Questions on a minibinder against a PadR-family regulator

The surface covered here is built mostly from helices. One helix near the start of the target and a long one near its end offer a largely greasy face, broken by a few polar side chains and edged with lysines. The target is a PadR-family transcriptional regulator from Eubacteriales, a member of a family of DNA-binding proteins, and the chain shown may be one domain of it. Structures and binding effects alike are computed here; none has been measured in a laboratory.

Target sequence: MKVDKSLITGSTTMLVLSLLKDGDKYGYEMIKELEKKSDETFSLKEGTLYPILHGLEVDGMVESYSKESEMGRKRKYYRLTKKGLRLLEEKKEEWNLFASKVNKVLGGSGYALA

Starting minibinder, 78 residues: SREVREAVAGMSPEERAELRREIREAKEFLRGLRELVRINHLIAMISGDESLARQFRQALRYIRERLEELEALERLAS

Co-folded model of the target and the binder:
């Protein structure tokens, strides 16, 4: 029995969406915010991030535009669409249920699984 | 635990091999679950949902405990 890889991919996709909830960001900014919020224990590589952003853009969950950053460099910014925000809100109850189920299953014992 | 050690000591070589296979499968599952829970914990933290973040932190503690128990059992079944 294994945790399905598609669950990891789906959760990573939702993580990327959640980074855009409080404002538009460019990719490097998203990577740095995630590193900061995880106290440097989680790193999202560019090779993972940009395909996710592309798929989200194709699906209409985010959109992109060019803008100069505070440092004066031209950057591709991403923002959450109305459809993307709706998806993020629809997942809330699933996250609560997931957390509850994991804790119920694993917290019921200090005994060996054998 | 003494009861667990005695139970393993009483196993045939075939029973031990089966136990070792089951342990490896459970460890693989828990490692995958740990990765999934880690990502969802980050979602909760980014969202500012402290109640959900606490639930996922507890889940990570339980996963660690279960993995430690399985590793100890695996050593006994070696």
């Amino acid at each position: 029995m294994k945790v399905d890889k598609s669950l990891i991919t789906g959760s990573t996709t939702m993580l990327v969406l959640s980074l855009l909830k409080d404002g538009d960001k460019y990719g490097y900014e998203m990577i740095k915010e995630l590193e900061k919020k995880s106290d440097e224990t989680f790193s999202l590589k560019e090779g993972t991030l940009y395909p996710i952003l592309h798929g989200l853009e194709v699906d209409g969950m985010v959109e992109s535009y060019s803008k100069e950053s505070e440092m004066g460099r031209k950057r591709k910014y991403y923002r959450l669409t109305k459809k993307g925000l709706r998806l993020l809100e629809e997942k809330k109850e699933e996250w609560n249920l997931f957390a509850s189920k994991v804790n119920k299953v694993l917290g019921g014992s200090g005994y060996a699984l054998a | 635990s003494r009861e667990v050690r005695e139970a393993v000591a009483g196993m045939s070589p075939e029973e031990r091999a089966e136990l070792r296979r089951e342990i490896r499968e459970a460890k693989e599952f828990l490692r995958g679950l740990r990765e999934l829970v880690r990502i969802n914990h980050l979602i909760a933290m980014i969202s500012g949902d402290e109640s959900l973040a606490r639930q996922f932190r507890q889940a990570l503690r339980y996963i660690r405990e279960r993995l430690e128990e399985l590793e100890a059992l695996e050593r006994l079944a070696s």

The binder uses its second and third helices. On helix 2, Leu36, Ile39, Ile43 and Ile46 run along the target's first helix, touching residues from Leu7 to Leu19, while Asn40 hydrogen-bonds to the target's Ser11 and Trp95. On helix 3, Leu52, Phe56 and Tyr62 lie against the target's late helix, between Trp95 and Gly107. Each trial below makes one mutation in the running best, which at first is this starting design.

What happens when isoleucine 43 to leucine is tried, in the middle of helix 2? The mutation is predicted to be strongly harmful, and the running best stays as it is. Ile43 packs against the target's Met14, Leu15 and Trp95, and Leu43 reaches the same three. The contacts at this position therefore don't explain the drop; a poorer fit of the differently branched side chain is only a possible inference.

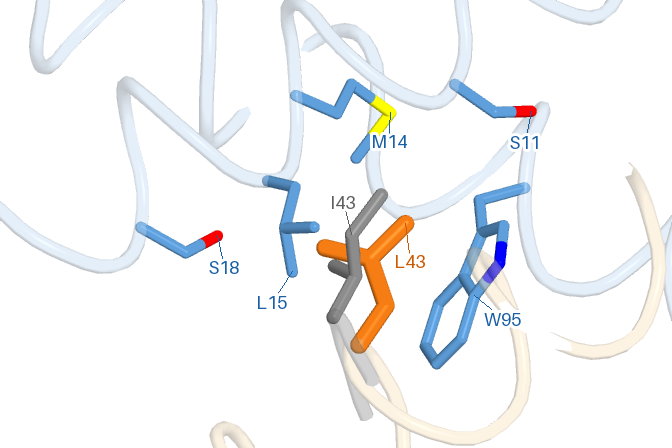
Isoleucine 43 (gray) changed to leucine (orange), beside Met14, Leu15 and Trp95 of the target (blue). Dashes in these pictures mark polar contacts in a single prediction; the text goes by what most predictions agree on, which may be fewer bonds.

What does glutamate 35 to glycine do, on the same helix? It is inferior by the predicted score, so Glu35 stays. Glu35 rests against the target's Ile8, and Gly35, with no side chain, makes no steady contact. The likely reason is the loss of that packing, though glycine also tends to loosen a helix.

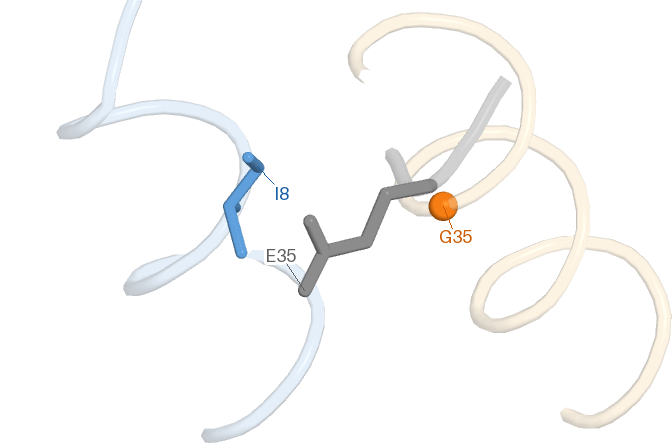
Glutamate 35 changed to glycine, with the target's Ile8.

Can isoleucine 39, facing the target's first helix, become valine? The prediction calls this harmful, and the mutation is dropped. Ile39 packs on the target's Ser11, Leu15 and Phe42. Val39 still touches all three, but it is one carbon smaller, so it probably fills the space less well.

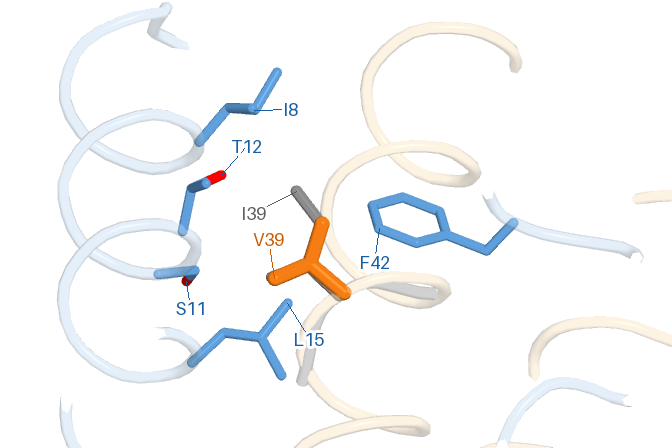
Isoleucine 39 changed to valine, with Ser11, Leu15 and Phe42 of the target.

How does isoleucine 46 to leucine fare, near the end of helix 2? It is predicted to be harmless, neither better nor worse, and isn't carried forward. Both side chains pack on the target's Ser18, Leu19 and Lys37. The two are equally greasy and equal in size, which may be why this spot accepts either.

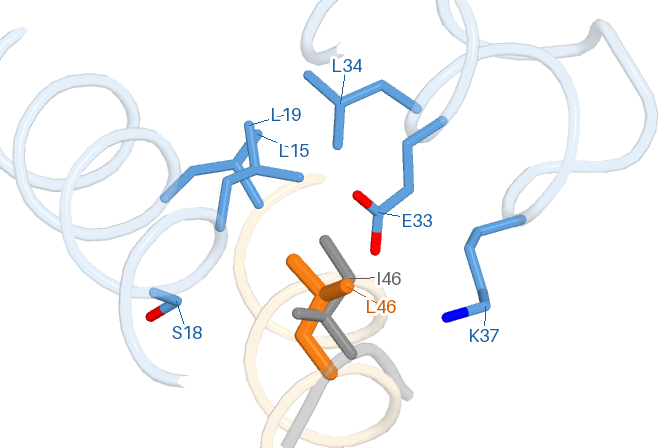
Isoleucine 46 changed to leucine, with Ser18, Leu19 and Lys37 of the target.

Back at position 39, what does isoleucine to threonine do? This is strongly harmful by prediction, and Ile39 remains. The model can no longer place the binder with confidence, so there are no new contacts to read. Threonine puts a polar hydroxyl where isoleucine met Leu15 and Phe42 of the target, and that mismatch is the probable cause.

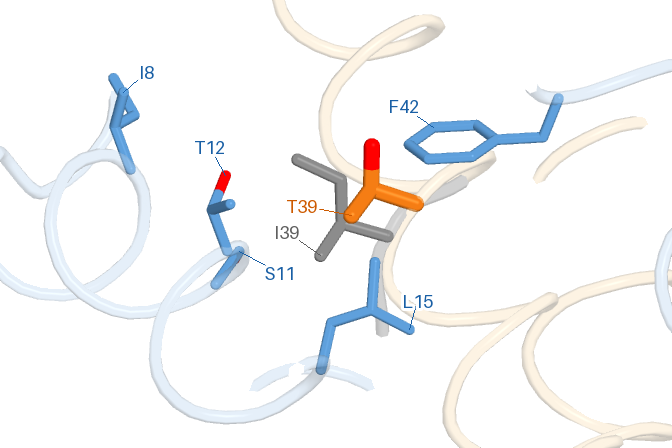
Isoleucine 39 changed to threonine, with Ser11, Leu15 and Phe42 of the target.

Lysine 37 of the target lies beside binder position 46, so what comes of isoleucine 46 to aspartate? The result is inferior by the predicted score, and the running best is unchanged. Asp46 does form a salt bridge with Lys37 and a hydrogen bond to Ser18. It also loses the packing on Leu19 and sits near the target's Glu33, a like charge. The new polar contacts apparently don't repay those costs.

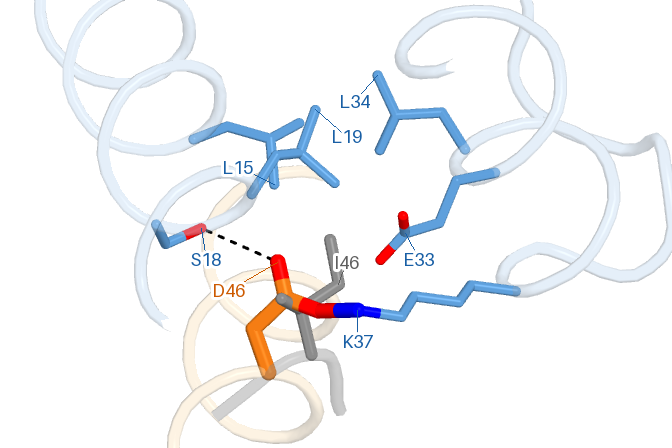
Isoleucine 46 changed to aspartate, with Ser18, Glu33 and Lys37 of the target.

Next to it, at the end of helix 2, what does serine 47 to methionine do? It is predicted to be helpful, and Met47 joins the running best. Ser47 makes no steady contact with the target, whereas Met47 packs along Lys21. A long, greasy side chain can lie against the carbon chain of a lysine, which plausibly accounts for the gain. Some neighbors shift too: Leu33 trades Phe98 and Val102 of the target for Leu106.

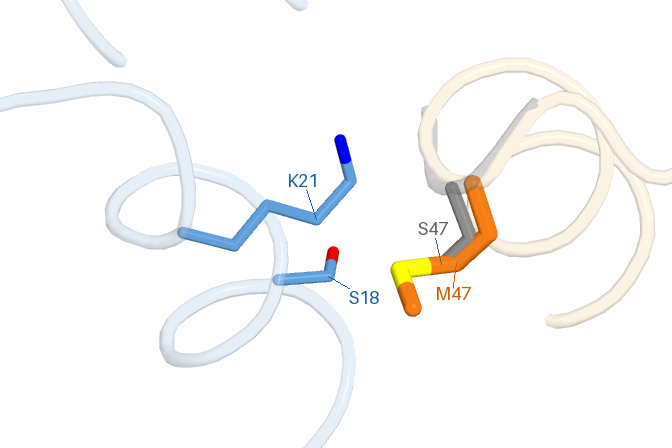
Serine 47 changed to methionine, with Ser18 and Lys21 of the target.

With Met47 in place, what does glycine 32 to glutamine bring, earlier in helix 2? It is harmless by prediction, about level with the running best, and is not kept. Gly32 only grazes the target's Val3 and Ile8. The Gln32 side chain packs on Val3 and hydrogen-bonds to its backbone. Elsewhere, however, Gln55 loses its hydrogen bond with Asn103, which may offset the gain.

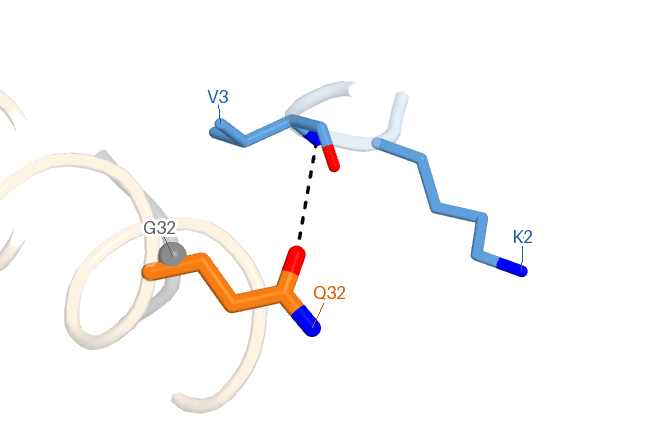
Glycine 32 changed to glutamine, with Lys2 and Val3 of the target.

Would a larger ring suit position 36, as in leucine 36 to phenylalanine? The mutation is predicted to be strongly harmful, and Leu36 stays. Leu36 packs on the target's Leu7, Ile8 and Phe98; Phe36 keeps all three and adds Ser11. Contacts alone would not foretell this result. Perhaps the bulkier ring is hard to fit into a space that leucine already fills.

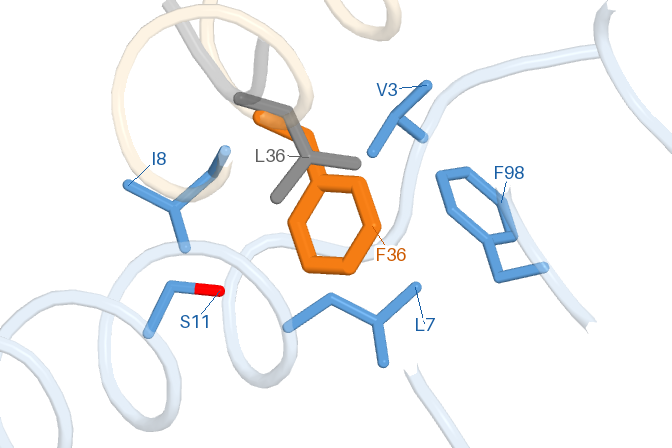
Leucine 36 changed to phenylalanine, with Leu7, Ile8, Ser11 and Phe98 of the target.

What of arginine 16 to lysine, on a stretch of the binder away from the target? It proves harmless in the prediction, and Arg16 is retained. Neither side chain makes a steady contact with the target, and both carry a positive charge, so little change would be expected.

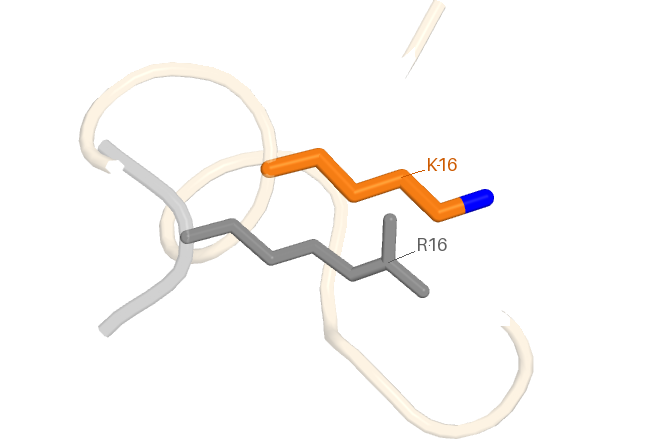
Arginine 16 changed to lysine, with no target residue close enough to be drawn.

On helix 3, can phenylalanine 56 become methionine? By prediction the swap is harmless, and the running best keeps Phe56. The ring packs on the target's Ala99, while Met56 reaches both Phe98 and Ala99. Both side chains are large and greasy, which probably lets one stand in for the other, even though Asn40 loses its hydrogen bond to Trp95 in this model.

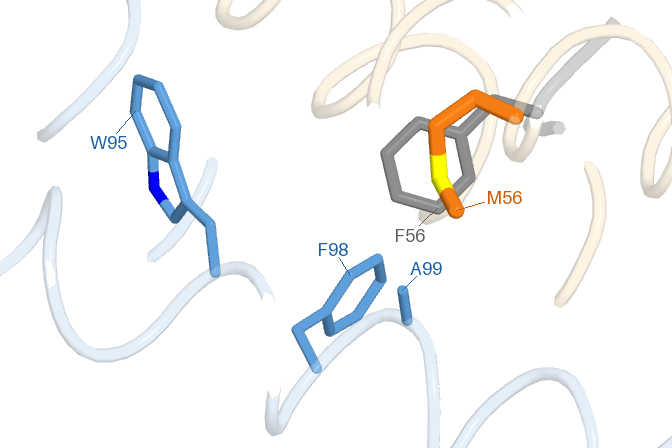
Phenylalanine 56 changed to methionine, with Trp95, Phe98 and Ala99 of the target.

What does alanine 44 to valine do, on helix 2 facing the target's Trp95? It is superior by the predicted score, and Val44 is carried forward alongside Met47. Alanine and valine both pack on Trp95. The extra carbons of valine likely cover more of that broad ring, although small shifts elsewhere, such as Leu33 regaining Phe98, could also contribute.

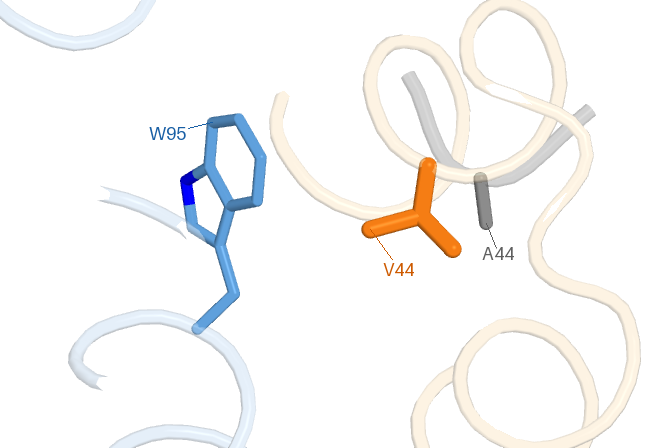
Alanine 44 changed to valine, with Trp95 of the target.

What if position 39 carries a charge, through isoleucine 39 to glutamate? The predicted effect is strongly harmful, so isoleucine remains. Ile39 now touches the target's Ile8, Ser11, Leu15 and Phe42. With Glu39 the model finds no placement it trusts, and its contacts cannot be read. A negative charge among mostly greasy neighbors is the likely trouble.

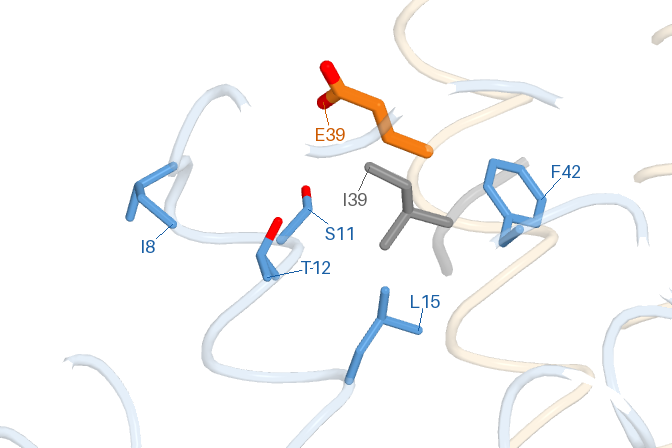
Isoleucine 39 changed to glutamate, with Ile8, Ser11, Leu15 and Phe42 of the target.

How much does the side chain at position 37 matter, judged by valine 37 to alanine? Little, it seems: the mutation is predicted to be harmless and is not adopted. Val37 packs on the target's Phe98, and the smaller Ala37 still does. That surviving contact may be all this position supplies.

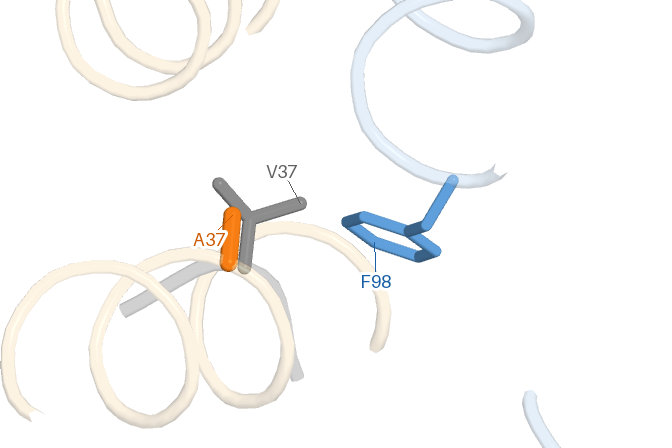
Valine 37 changed to alanine, with Phe98 of the target.

Aspartate has been tried at position 46, so what about the opposite charge, isoleucine 46 to lysine? This too is predicted to be harmful, and Ile46 stays. Lys46 keeps the packing on the target's Ser18 and Leu19 and forms salt bridges with Asp22 and Glu33. It also lies near Lys25 and Lys37, whose like charges probably count against it.

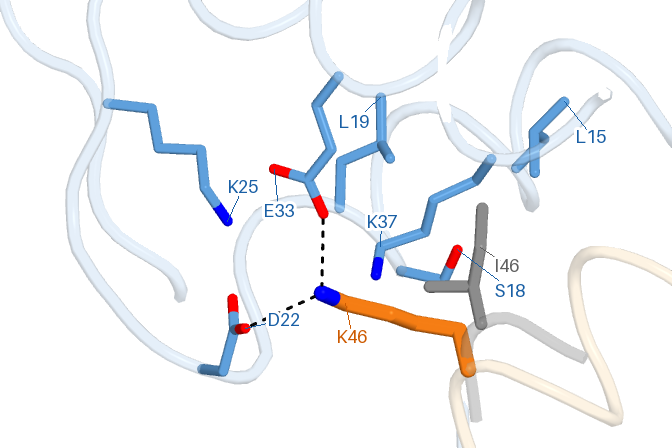
Isoleucine 46 changed to lysine, with Asp22, Lys25, Glu33 and Lys37 of the target.

Is a hydrogen-bonding side chain needed at position 40, or will asparagine 40 to leucine serve? The mutation is predicted to be helpful, and Leu40 enters the running best with Met47 and Val44. Asn40 hydrogen-bonds to the target's Ser11 and Trp95 and packs on Phe98. Leu40 gives up both hydrogen bonds and packs on Trp95 and Phe98. Greasy contact with two aromatic rings seems to be worth more here than the polar links.

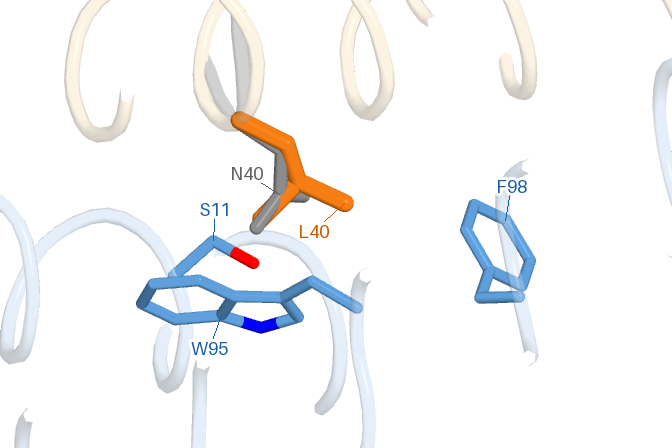
Asparagine 40 changed to leucine, with Ser11, Trp95 and Phe98 of the target.

At the edge of the interface, what does phenylalanine 29 to arginine do? It is harmless by prediction, and Phe29 is kept. The ring packs on the target's Met1, Lys2 and Val3, while Arg29 only grazes Met1. In partial exchange, Leu33 and Leu36 both gain contact with Val3, which may be why so little changes.

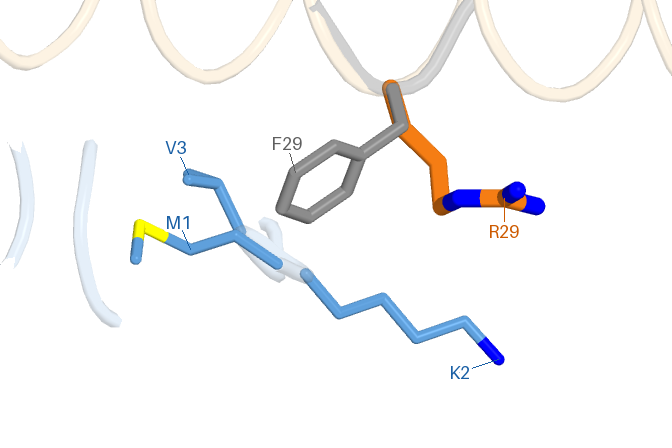
Phenylalanine 29 changed to arginine, with Met1, Lys2 and Val3 of the target.

And glutamine 55 to histidine, on helix 3? Its predicted effect is harmless, and Gln55 remains. The Gln55 side chain hydrogen-bonds to the target's Asn96 and packs on Ala99; His55 loses both. The hydrogen bond from the residue's backbone to Asn103 survives, which perhaps softens the loss.

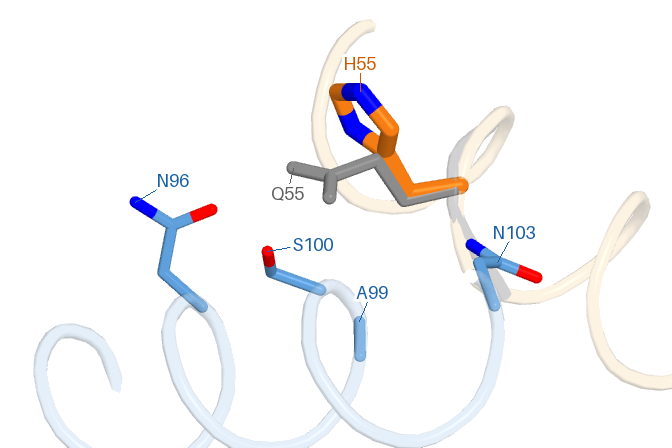
Glutamine 55 changed to histidine, with Asn96, Ala99 and Asn103 of the target.

The overall best is therefore the starting design with asparagine 40 to leucine, alanine 44 to valine and serine 47 to methionine. It is predicted to be far superior to the start, with a confidently modelled interface.

Best design: SREVREAVAGMSPEERAELRREIREAKEFLRGLRELVRILHLIVMIMGDESLARQFRQALRYIRERLEELEALERLAS

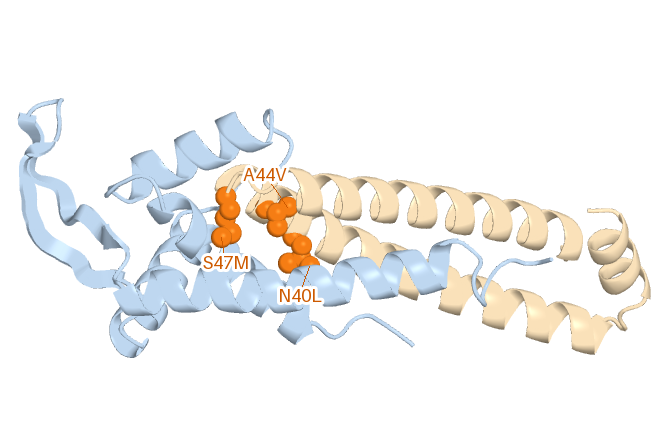
The whole complex, with the target in pale blue, the binder in pale orange and the side chains that differ from the start as orange spheres.

What, then, does this target want from a binder? The predictions favor a greasy stripe along helix 2. Position 39 needs isoleucine, since valine is worse and threonine and glutamate are much worse. Positions 36 and 43 favor the original leucine and isoleucine, even over close relatives that keep the same contacts. Position 46 takes isoleucine or leucine, but neither charge. Around the target's Trp95 and Phe98, leucine at 40 and valine at 44 are favored, and methionine at 47 suits the neighboring lysines. Glutamate at 35 is better kept than cut back to glycine. Positions 29, 32, 37, 55 and 56 tolerate the single changes tried, as does 16, which lies away from the target. What to avoid is polar or charged groups at 39, charge at 46, and the assumption that keeping or adding a contact must improve the predicted binding.